Mutating a minibinder against a Haloferacales acyltransferase

We start with an 83-residue minibinder that has no reliably predicted position on its target, an acyltransferase from Haloferacales. Every structure and outcome here is computed, and none is backed by experiment.

The target: MGIIGPASILHVEGNFSIGDSYVNSHARILCGDEITIGDDVAIAWNVEILDDDRHEISIGGTTSEQTAPITIEDDVWIGHDVSIHKGVTIHEGSVVASDSVVTSDVPSNTLAAGTPAEVIRENVSWGGSE

The starting binder: MLLEDKERNIELEIEFKDGYIEIEYEYKRDGREVPPEPKVPSNVPNSFWIIELPYVDLDIYVDSDGDVDIDIDFAGREYRIRR

Computed backbone of the complex, before any changes:
């Protein structure tokens, strides 16, 4: 069961799940299709998780291009002011540096940073289960 | 508080615990429950949460004195919890 800190917005139209994890204050989680957050995930303040491309106006009316699932696997740490875009998987044991914009998958046990986020260190881990 | 709407196959339960509010939402599709079960801290003064689930809108407020006020729109029906 996950904790969502104060001043946060959780909007669910699709399938949202969160394990034994912590989301700090001022989070914005907007789930149009699917957002899965595993166990032992720590998400710092002011993080935005959107599986929906709010800015994309569909041309041709296809239903699959506006949303894509987001998965945050176990033992992930996400720094403050991070934005996670649709279709991203953040794999187990990884760290996303504060102020990053994640537009592609983050491999297991790596540190990603930047706008857009890129892997800058390998063989990392966080939390109590190294 | 327990709210149920059988036409929509939804249930909402709100429980006050020590230091947090537990929200259990069940949307029963195909006979299986798929609940999002978030907890929100209830002991941080001047806090709010906006939680919008299928057929359910929750506005949760904790004022400067620590009093909790929850406005609920459940399947078009309005409820309010004050602690």
């Amino acid at each position: 069961m996950g904790i969502i800190g104060p001043a946060s917005i959780l909007h669910v139209e699709g399938n949202f799940s969160i394990g034994d994890s912590y989301v700090n204050s001022h989070a914005r989680i907007l789930c149009g299709d699917e957002i899965t957050i595993g166990d032992d995930v720590a998400i710092a303040w002011n993080v935005e998780i959107l599986d929906d491309d709010r800015h994309e106006i569909s041309i041709g009316g296809t239903t699959s291009e506006q949303t894509a699932p987001i998965t945050i696997e176990d033992d992930v740490w996400i720094g403050h002011d991070v934005s996670i875009h649709k279709g991203v998987t953040i794999h187990e044991g990884s760290v996303v540096a504060s102020d990053s914009v994640v537009t592609s998958d983050v491999p297991s046990n790596t540190l990603a940073a930047g706008t857009p986020a890129e892997v800058i260190r390998e063989n990392v881990s966080w939390g109590g289960s190294e | 508080m327990l709210l149920e709407d059988k036409e929509r196959n939804i249930e909402l339960e709100i429980e006050f615990k020590d230091g947090y509010i537990e929200i259990e939402y069940e949307y029963k599709r195909d006979g299986r429950e798929v609940p999002p079960e978030p907890k929100v801290p209830s002991n941080v003064p001047n806090s709010f949460w906006i939680i919008e689930l299928p057929y359910v809108d929750l506005d949760i407020y904790v004022d400067s004195d620590g009093d909790v006020d929850i406005d609920i729109d459940f399947a078009g029906r309005e409820y309010r919890i004050r602690r």

Each round mutates the current lead, the best binder so far, and is compared with it. A mutation carries forward only if its design takes the lead.

1. We begin with p.Ile51Leu in the binder's fifth strand, where the isoleucine has no dependable contacts yet. The variant scores below the starting design. It still finds no settled pose, so contacts cannot tell us why moving the side chain's branch point hurts.

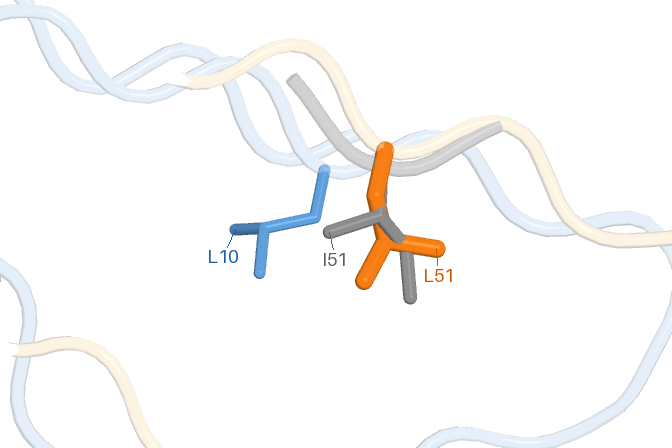
The p.Ile51Leu mutation near target Leu10, with the old side chain gray, the new one orange and target residues blue. Dashes in these pictures mark polar contacts in a single prediction; the text goes by what most predictions agree on, which may be fewer bonds.

2. Next, p.Glu22Asp/p.Phe48Leu shortens an acid in the third strand and removes an aromatic ring from the fifth, neither with a known partner. Predicted binding is weaker. The placement remains uncertain, and we cannot separate the two effects.

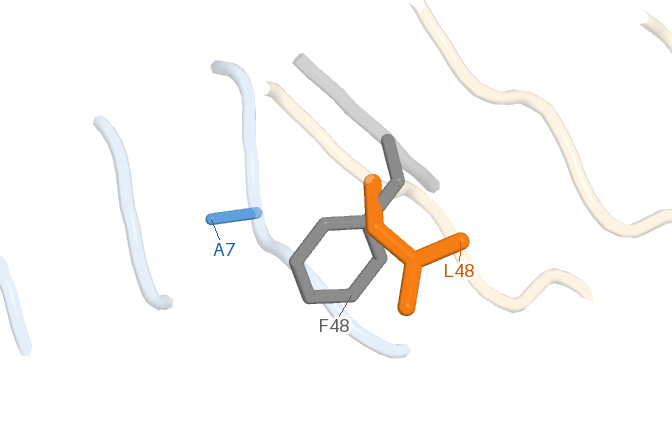
The p.Phe48Leu mutation beside target Ala7.

3. With p.Val44Phe/p.Ile50Tyr, aromatic rings replace a loop valine and a fifth-strand isoleucine, both without established contacts. The result is a predicted loss. The added bulk brings no definite pose, leaving the cause open.

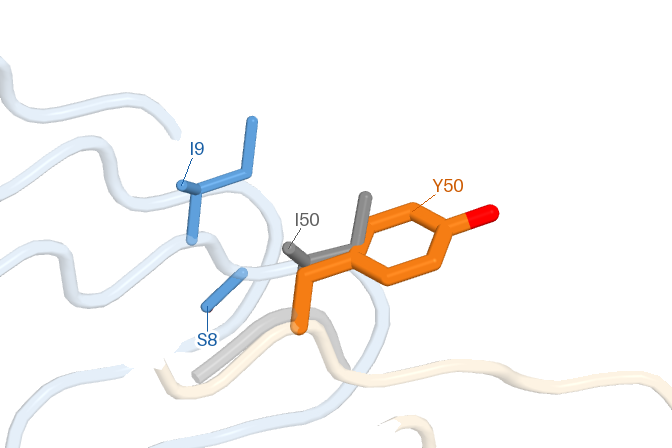
The p.Ile50Tyr mutation with target Ser8 and Ile9.

4. The pair p.Phe48Ala/p.Leu53Lys trims one hydrophobic residue of the fifth strand and makes another charged. Neither has an assigned partner. This design is predicted to bind worse, again with no reliable placement. Losing nonpolar surface could matter, but there are no contacts to check that against.

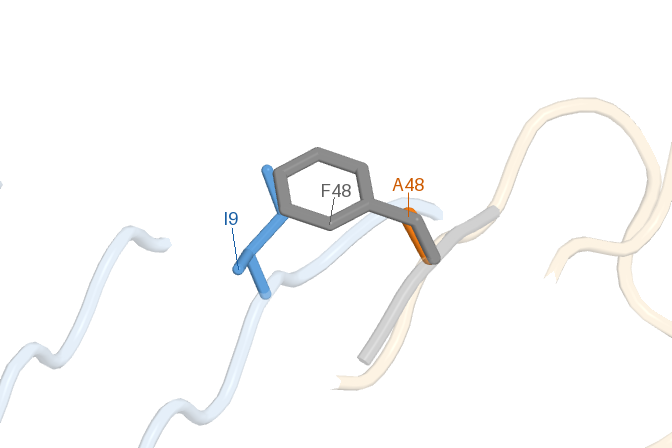
The p.Phe48Ala mutation near target Ile9, with the old binder overlaid on the new pose.

5. In the fourth strand, p.Val34Ala/p.Pro35Lys changes two neighbors with no defined contacts. The modelled interface improves, and this becomes the current lead. The binder now has a pose, although neither new residue touches the target consistently. Proline lacks a backbone NH, so replacing it may help the strand pair up, but the alanine could also contribute.

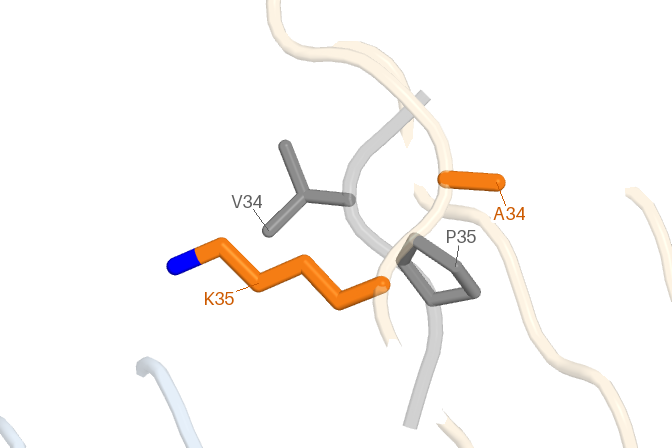
The p.Val34Ala/p.Pro35Lys mutations, with no target residue near enough to draw.

6. Binder Tyr20, in the third strand, rests against the target's Ile3, and we try p.Tyr20Lys. It scores below the current lead. The pose becomes uncertain, plausibly because a flexible, charged chain covers an isoleucine less well than a flat ring does.

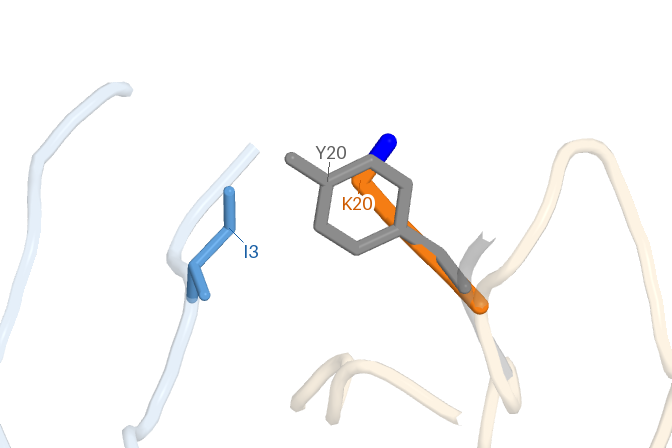
The p.Tyr20Lys mutation beside target Ile3.

7. Now consider p.Ile51Leu/p.Glu52Tyr. Binder Ile51 lies against target Leu10. Binder Glu52 makes backbone hydrogen bonds with target Leu10 and Val12, and both leans on and hydrogen-bonds to target His11. The modelled interface deteriorates. Packing and backbone pairing survive, but the hydrogen bond to His11 goes. That may be the cost, though Leu51 was also unfavorable alone in round 1.

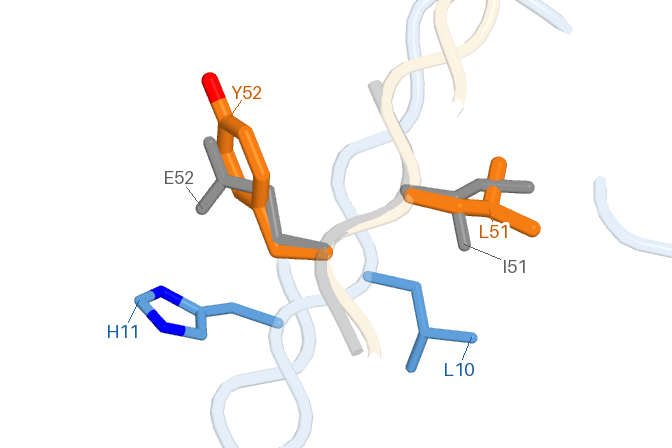
The p.Ile51Leu/p.Glu52Tyr mutations with target Leu10 and His11.

8. The mutation p.Lys39His alters a fourth-strand lysine that lies along the target's Met1 and Ile3 and pairs its backbone with target Gly2 and Ile4. Predicted binding weakens. Histidine keeps the backbone bonds and Met1 but loses Ile3, while binder Pro38 picks up target Leu10. Lysine's long hydrocarbon stem probably spans the two hydrophobic residues better than a compact ring.

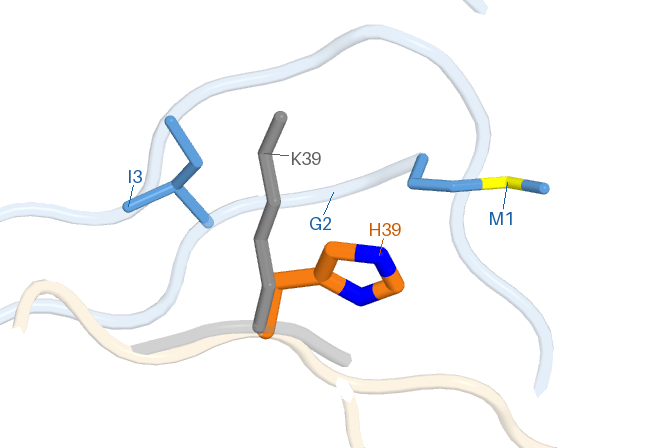
The p.Lys39His mutation with target Met1, Gly2 and Ile3.

9. In p.Arg32Leu/p.Leu53Ile, we replace a fourth-strand arginine touching target Asn15 and a fifth-strand leucine touching target Val12. The predicted loss is large. No dependable pose remains. Leucine may suit the polar asparagine poorly, or isoleucine's branch near the backbone may fit badly against the valine; this pair cannot tell us which.

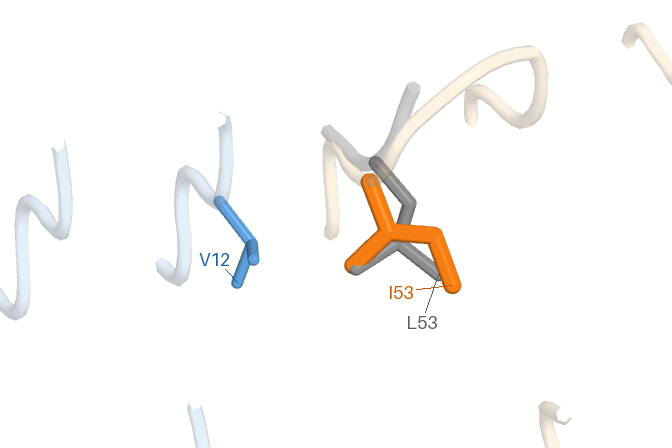
The p.Leu53Ile mutation next to target Val12.

10. Binder Trp49, in the fifth strand, covers the target's Ile4, Gly5 and Pro6 and hydrogen-bonds to the backbone of the first two. With p.Trp49Ile, the design scores far below the current lead. Its placement is no longer reliable. Isoleucine offers neither a broad ring nor a side-chain hydrogen-bond donor, and this loop likely needs that combination.

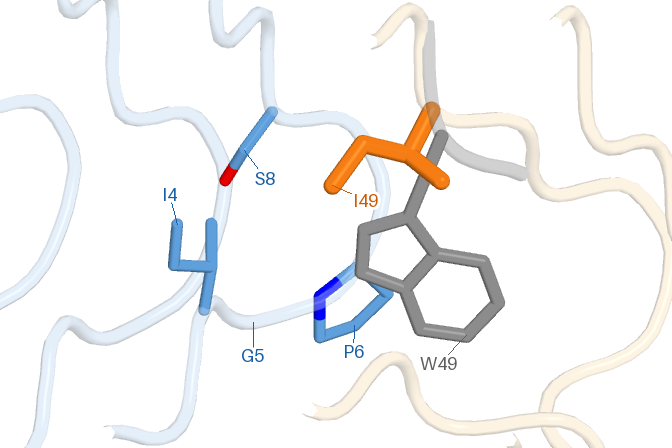
The p.Trp49Ile mutation with target Ile4, Gly5, Pro6 and Ser8.

11. Back in the fourth strand, p.Pro36Leu replaces a proline that makes no lasting contact. Predicted binding is stronger, and we carry the mutation forward. Leu36 now presses against the target's Phe16. The gain probably comes from covering that hydrophobic ring, perhaps helped by a backbone better suited to a strand.

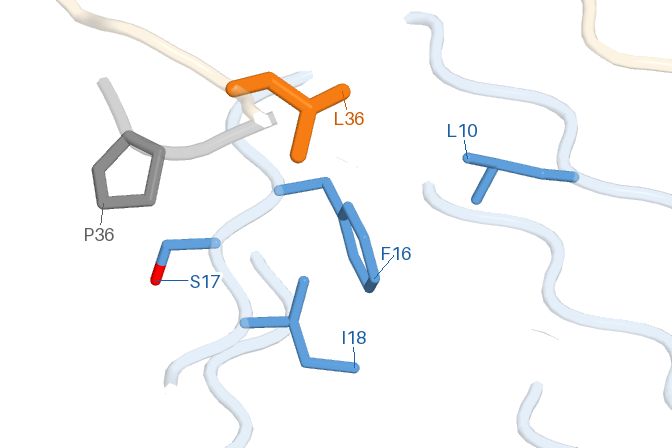
The p.Pro36Leu mutation among target Leu10, Phe16, Ser17 and Ile18.

12. Then comes p.Arg29Ile/p.Glu52Arg. Arg29, in the binder's third strand, hydrogen-bonds to the backbone of target Glu13, and Glu52 has its bond to target His11. The variant is predicted to bind worse. Both bonds disappear: Ile29 only grazes target Asn15, while Arg52 retains the backbone pairing and packing. Either loss could matter, but both replacements of Glu52 give up the same bond, suggesting that the histidine favors an acidic partner.

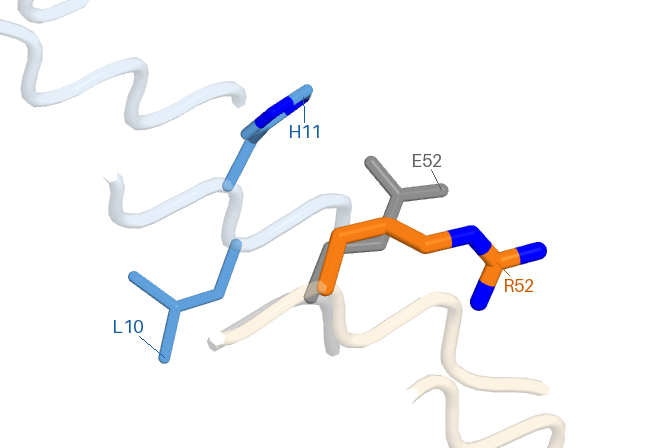
The p.Glu52Arg mutation with target Leu10 and His11.

13. With p.Arg32Lys/p.Ile51Val, we shorten an arginine that now just brushes target Asn15 and the isoleucine resting on target Leu10. The design scores about level with the current lead, which stays. Lys32 has no persistent contact, and Val51 only skims Leu10. Valine shares isoleucine's branching near the backbone, which may be why it is tolerated where leucine is not.

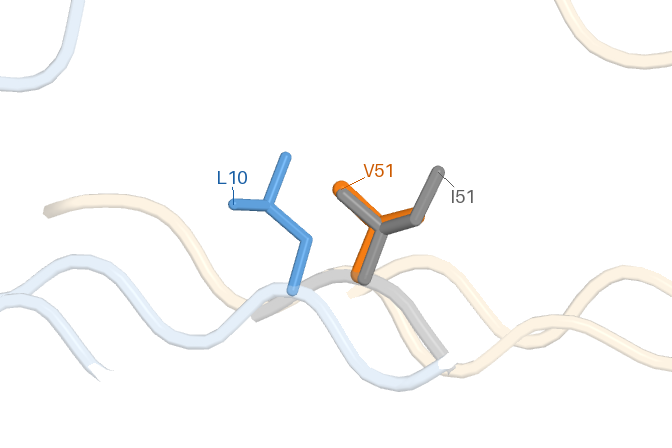
The p.Ile51Val mutation beside target Leu10.

14. Binder Pro41, in the fourth strand, lightly touches the target's Ile3, Ile4 and Pro6. After p.Pro41Ala, predicted binding is essentially unchanged, so we keep the proline. Alanine drops those faint contacts, which suggests they contribute little in this design.

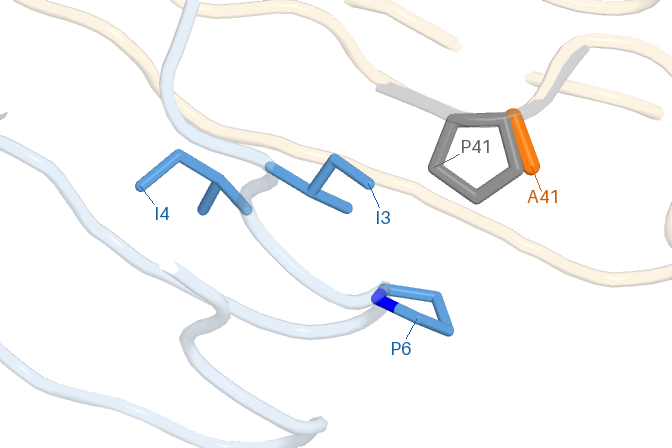
The p.Pro41Ala mutation with target Ile3, Ile4 and Pro6.

15. The pair p.Leu36Ala/p.Leu53Thr shrinks two binder leucines, one on target Phe16 and the other on target Val12. The modelled interface deteriorates sharply. The binder loses its defined pose, probably because two hydrophobic contacts are stripped back at once. We cannot divide the effect, although the earlier lead held a pose without leucine at 36, which casts some suspicion on position 53.

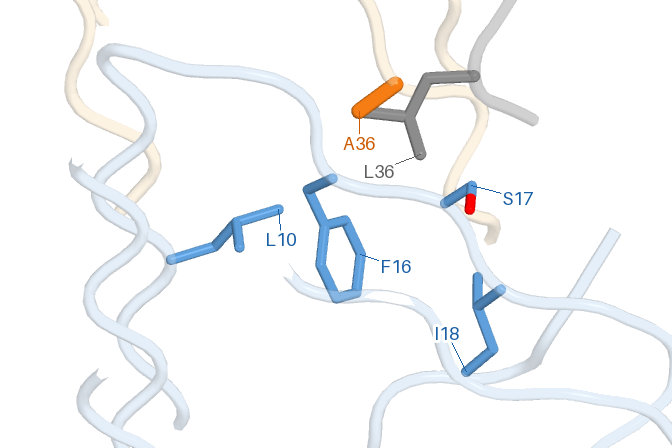
The p.Leu36Ala mutation among target Leu10, Phe16, Ser17 and Ile18.

16. We turn to p.Pro38Val, at a fourth-strand proline that only glances off target Met1, Gly2 and Ile4. This brings a large predicted gain and a new lead. Val38 nestles against target Ile4 and Phe16. Elsewhere, binder Glu24 gains target Met1, and binder Glu33 touches and hydrogen-bonds to target Asn15, while binder Trp49 and Pro54 let go of target Ile4 and Val12, respectively. Valine is hydrophobic and favors strands, so it likely both fills this patch and reseats the strand.

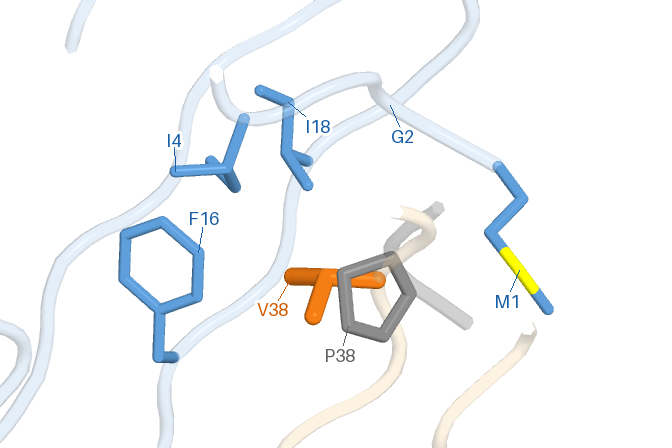
The p.Pro38Val mutation with target Met1, Gly2, Ile4, Phe16 and Ile18.

17. The mutations p.Glu24Lys/p.Glu33Leu change the third-strand glutamate on target Met1 and the fourth-strand glutamate bonded to target Asn15. Predicted binding holds about steady, and neither is kept. Lys24 still lies on Met1, presumably through its hydrocarbon stem. Leu33 gives up the hydrogen bond and merely brushes target Glu13, Gly14 and Asn15, so that bond looks dispensable unless the two effects cancel.

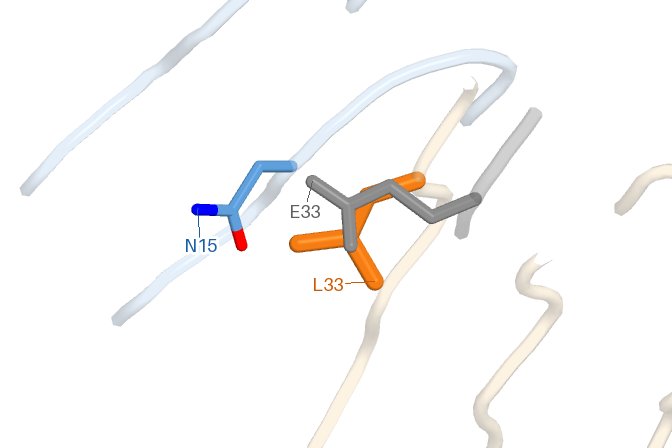
The p.Glu33Leu mutation next to target Asn15.

18. With p.Tyr20Phe, we remove the hydroxyl from the binder ring that covers target Ile3. The variant scores much the same, and tyrosine stays. Phenylalanine preserves the contact. Taken with the lysine in round 6, this suggests that the ring does the work.

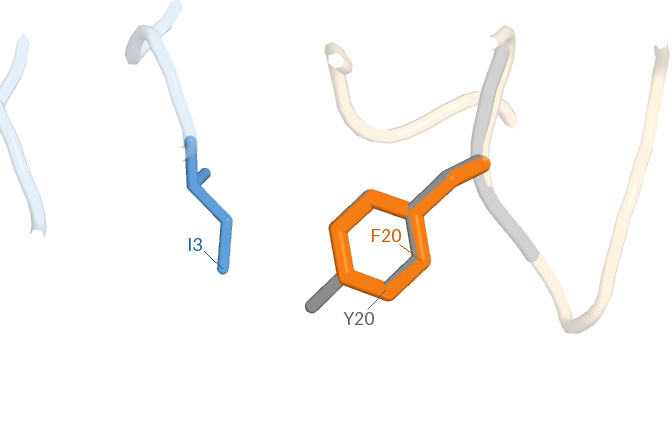
The p.Tyr20Phe mutation beside target Ile3.

19. In the binder's sixth strand, p.Val62Ile enlarges a residue with no regular target contact. The modelled interface neither improves nor deteriorates appreciably, and the current lead stands. Isoleucine makes no steady contact either, as we might expect for a conservative change away from the interface.

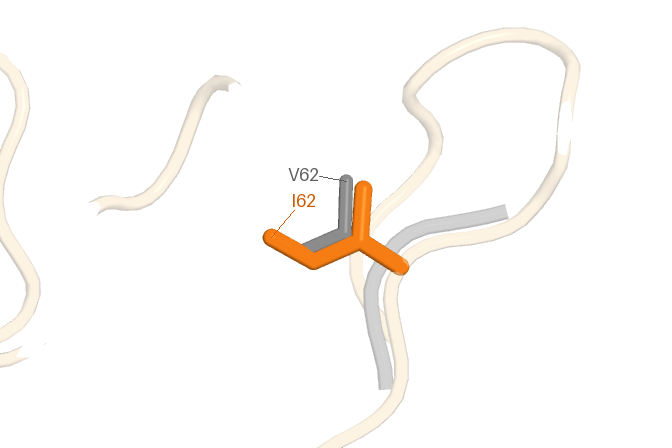
The p.Val62Ile mutation, with no target residue within drawing range.

The best design overall is the one from round 16, carrying p.Val34Ala/p.Pro35Lys/p.Pro36Leu/p.Pro38Val. It scores far above the start, and its interface is predicted with confidence.

The final binder: MLLEDKERNIELEIEFKDGYIEIEYEYKRDGREAKLEVKVPSNVPNSFWIIELPYVDLDIYVDSDGDVDIDIDFAGREYRIRR

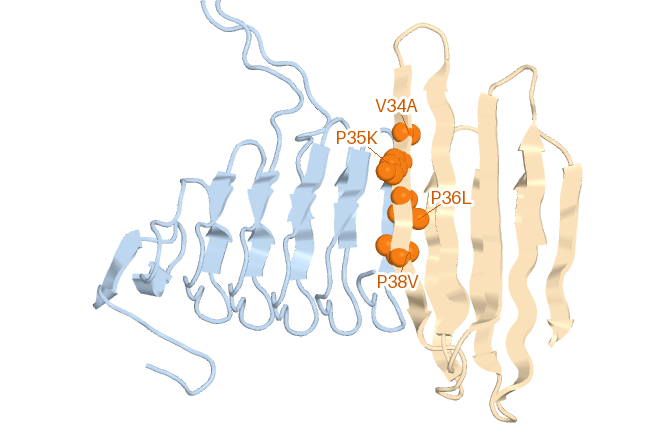
The whole final complex, with the target pale blue, the binder pale orange and side chains that differ from the start as orange spheres.

So what does this target want? The predictions favor two binder strands that pair, backbone to backbone, with its N-terminal stretch. In the fourth strand, Lys35 bonds with target Gly14, Asn15 and Phe16, and Lys39 with target Gly2 and Ile4. In the fifth, Phe48, Ile50 and Glu52 pair with target Ala7, Ser8, Leu10 and Val12. Every improvement replaces a fourth-strand proline, so the models argue against proline at binder positions 36 and 38, and probably 35.

They also favor well-fitted hydrophobic side chains: Leu36 on target Val12 and Phe16, Val38 on target Ile4 and Phe16, and isoleucine, or perhaps valine, at 51 on target Leu10. Position 20 prefers an aromatic ring over target Ile3, position 39 a long side chain across target Met1 and Ile3, and position 49 a tryptophan that covers and hydrogen-bonds to the target's loop around Gly5. Glu52 opposite target His11 and Leu53 on target Val12 look worth keeping, though both are changed only alongside other mutations.

Binder positions 24, 33, 41 and 62 appear more forgiving. What the predictions disfavor is lysine at 20, histidine at 39, leucine at 51 and, above all, giving up Trp49 for isoleucine or shrinking the leucines at 36 and 53 together.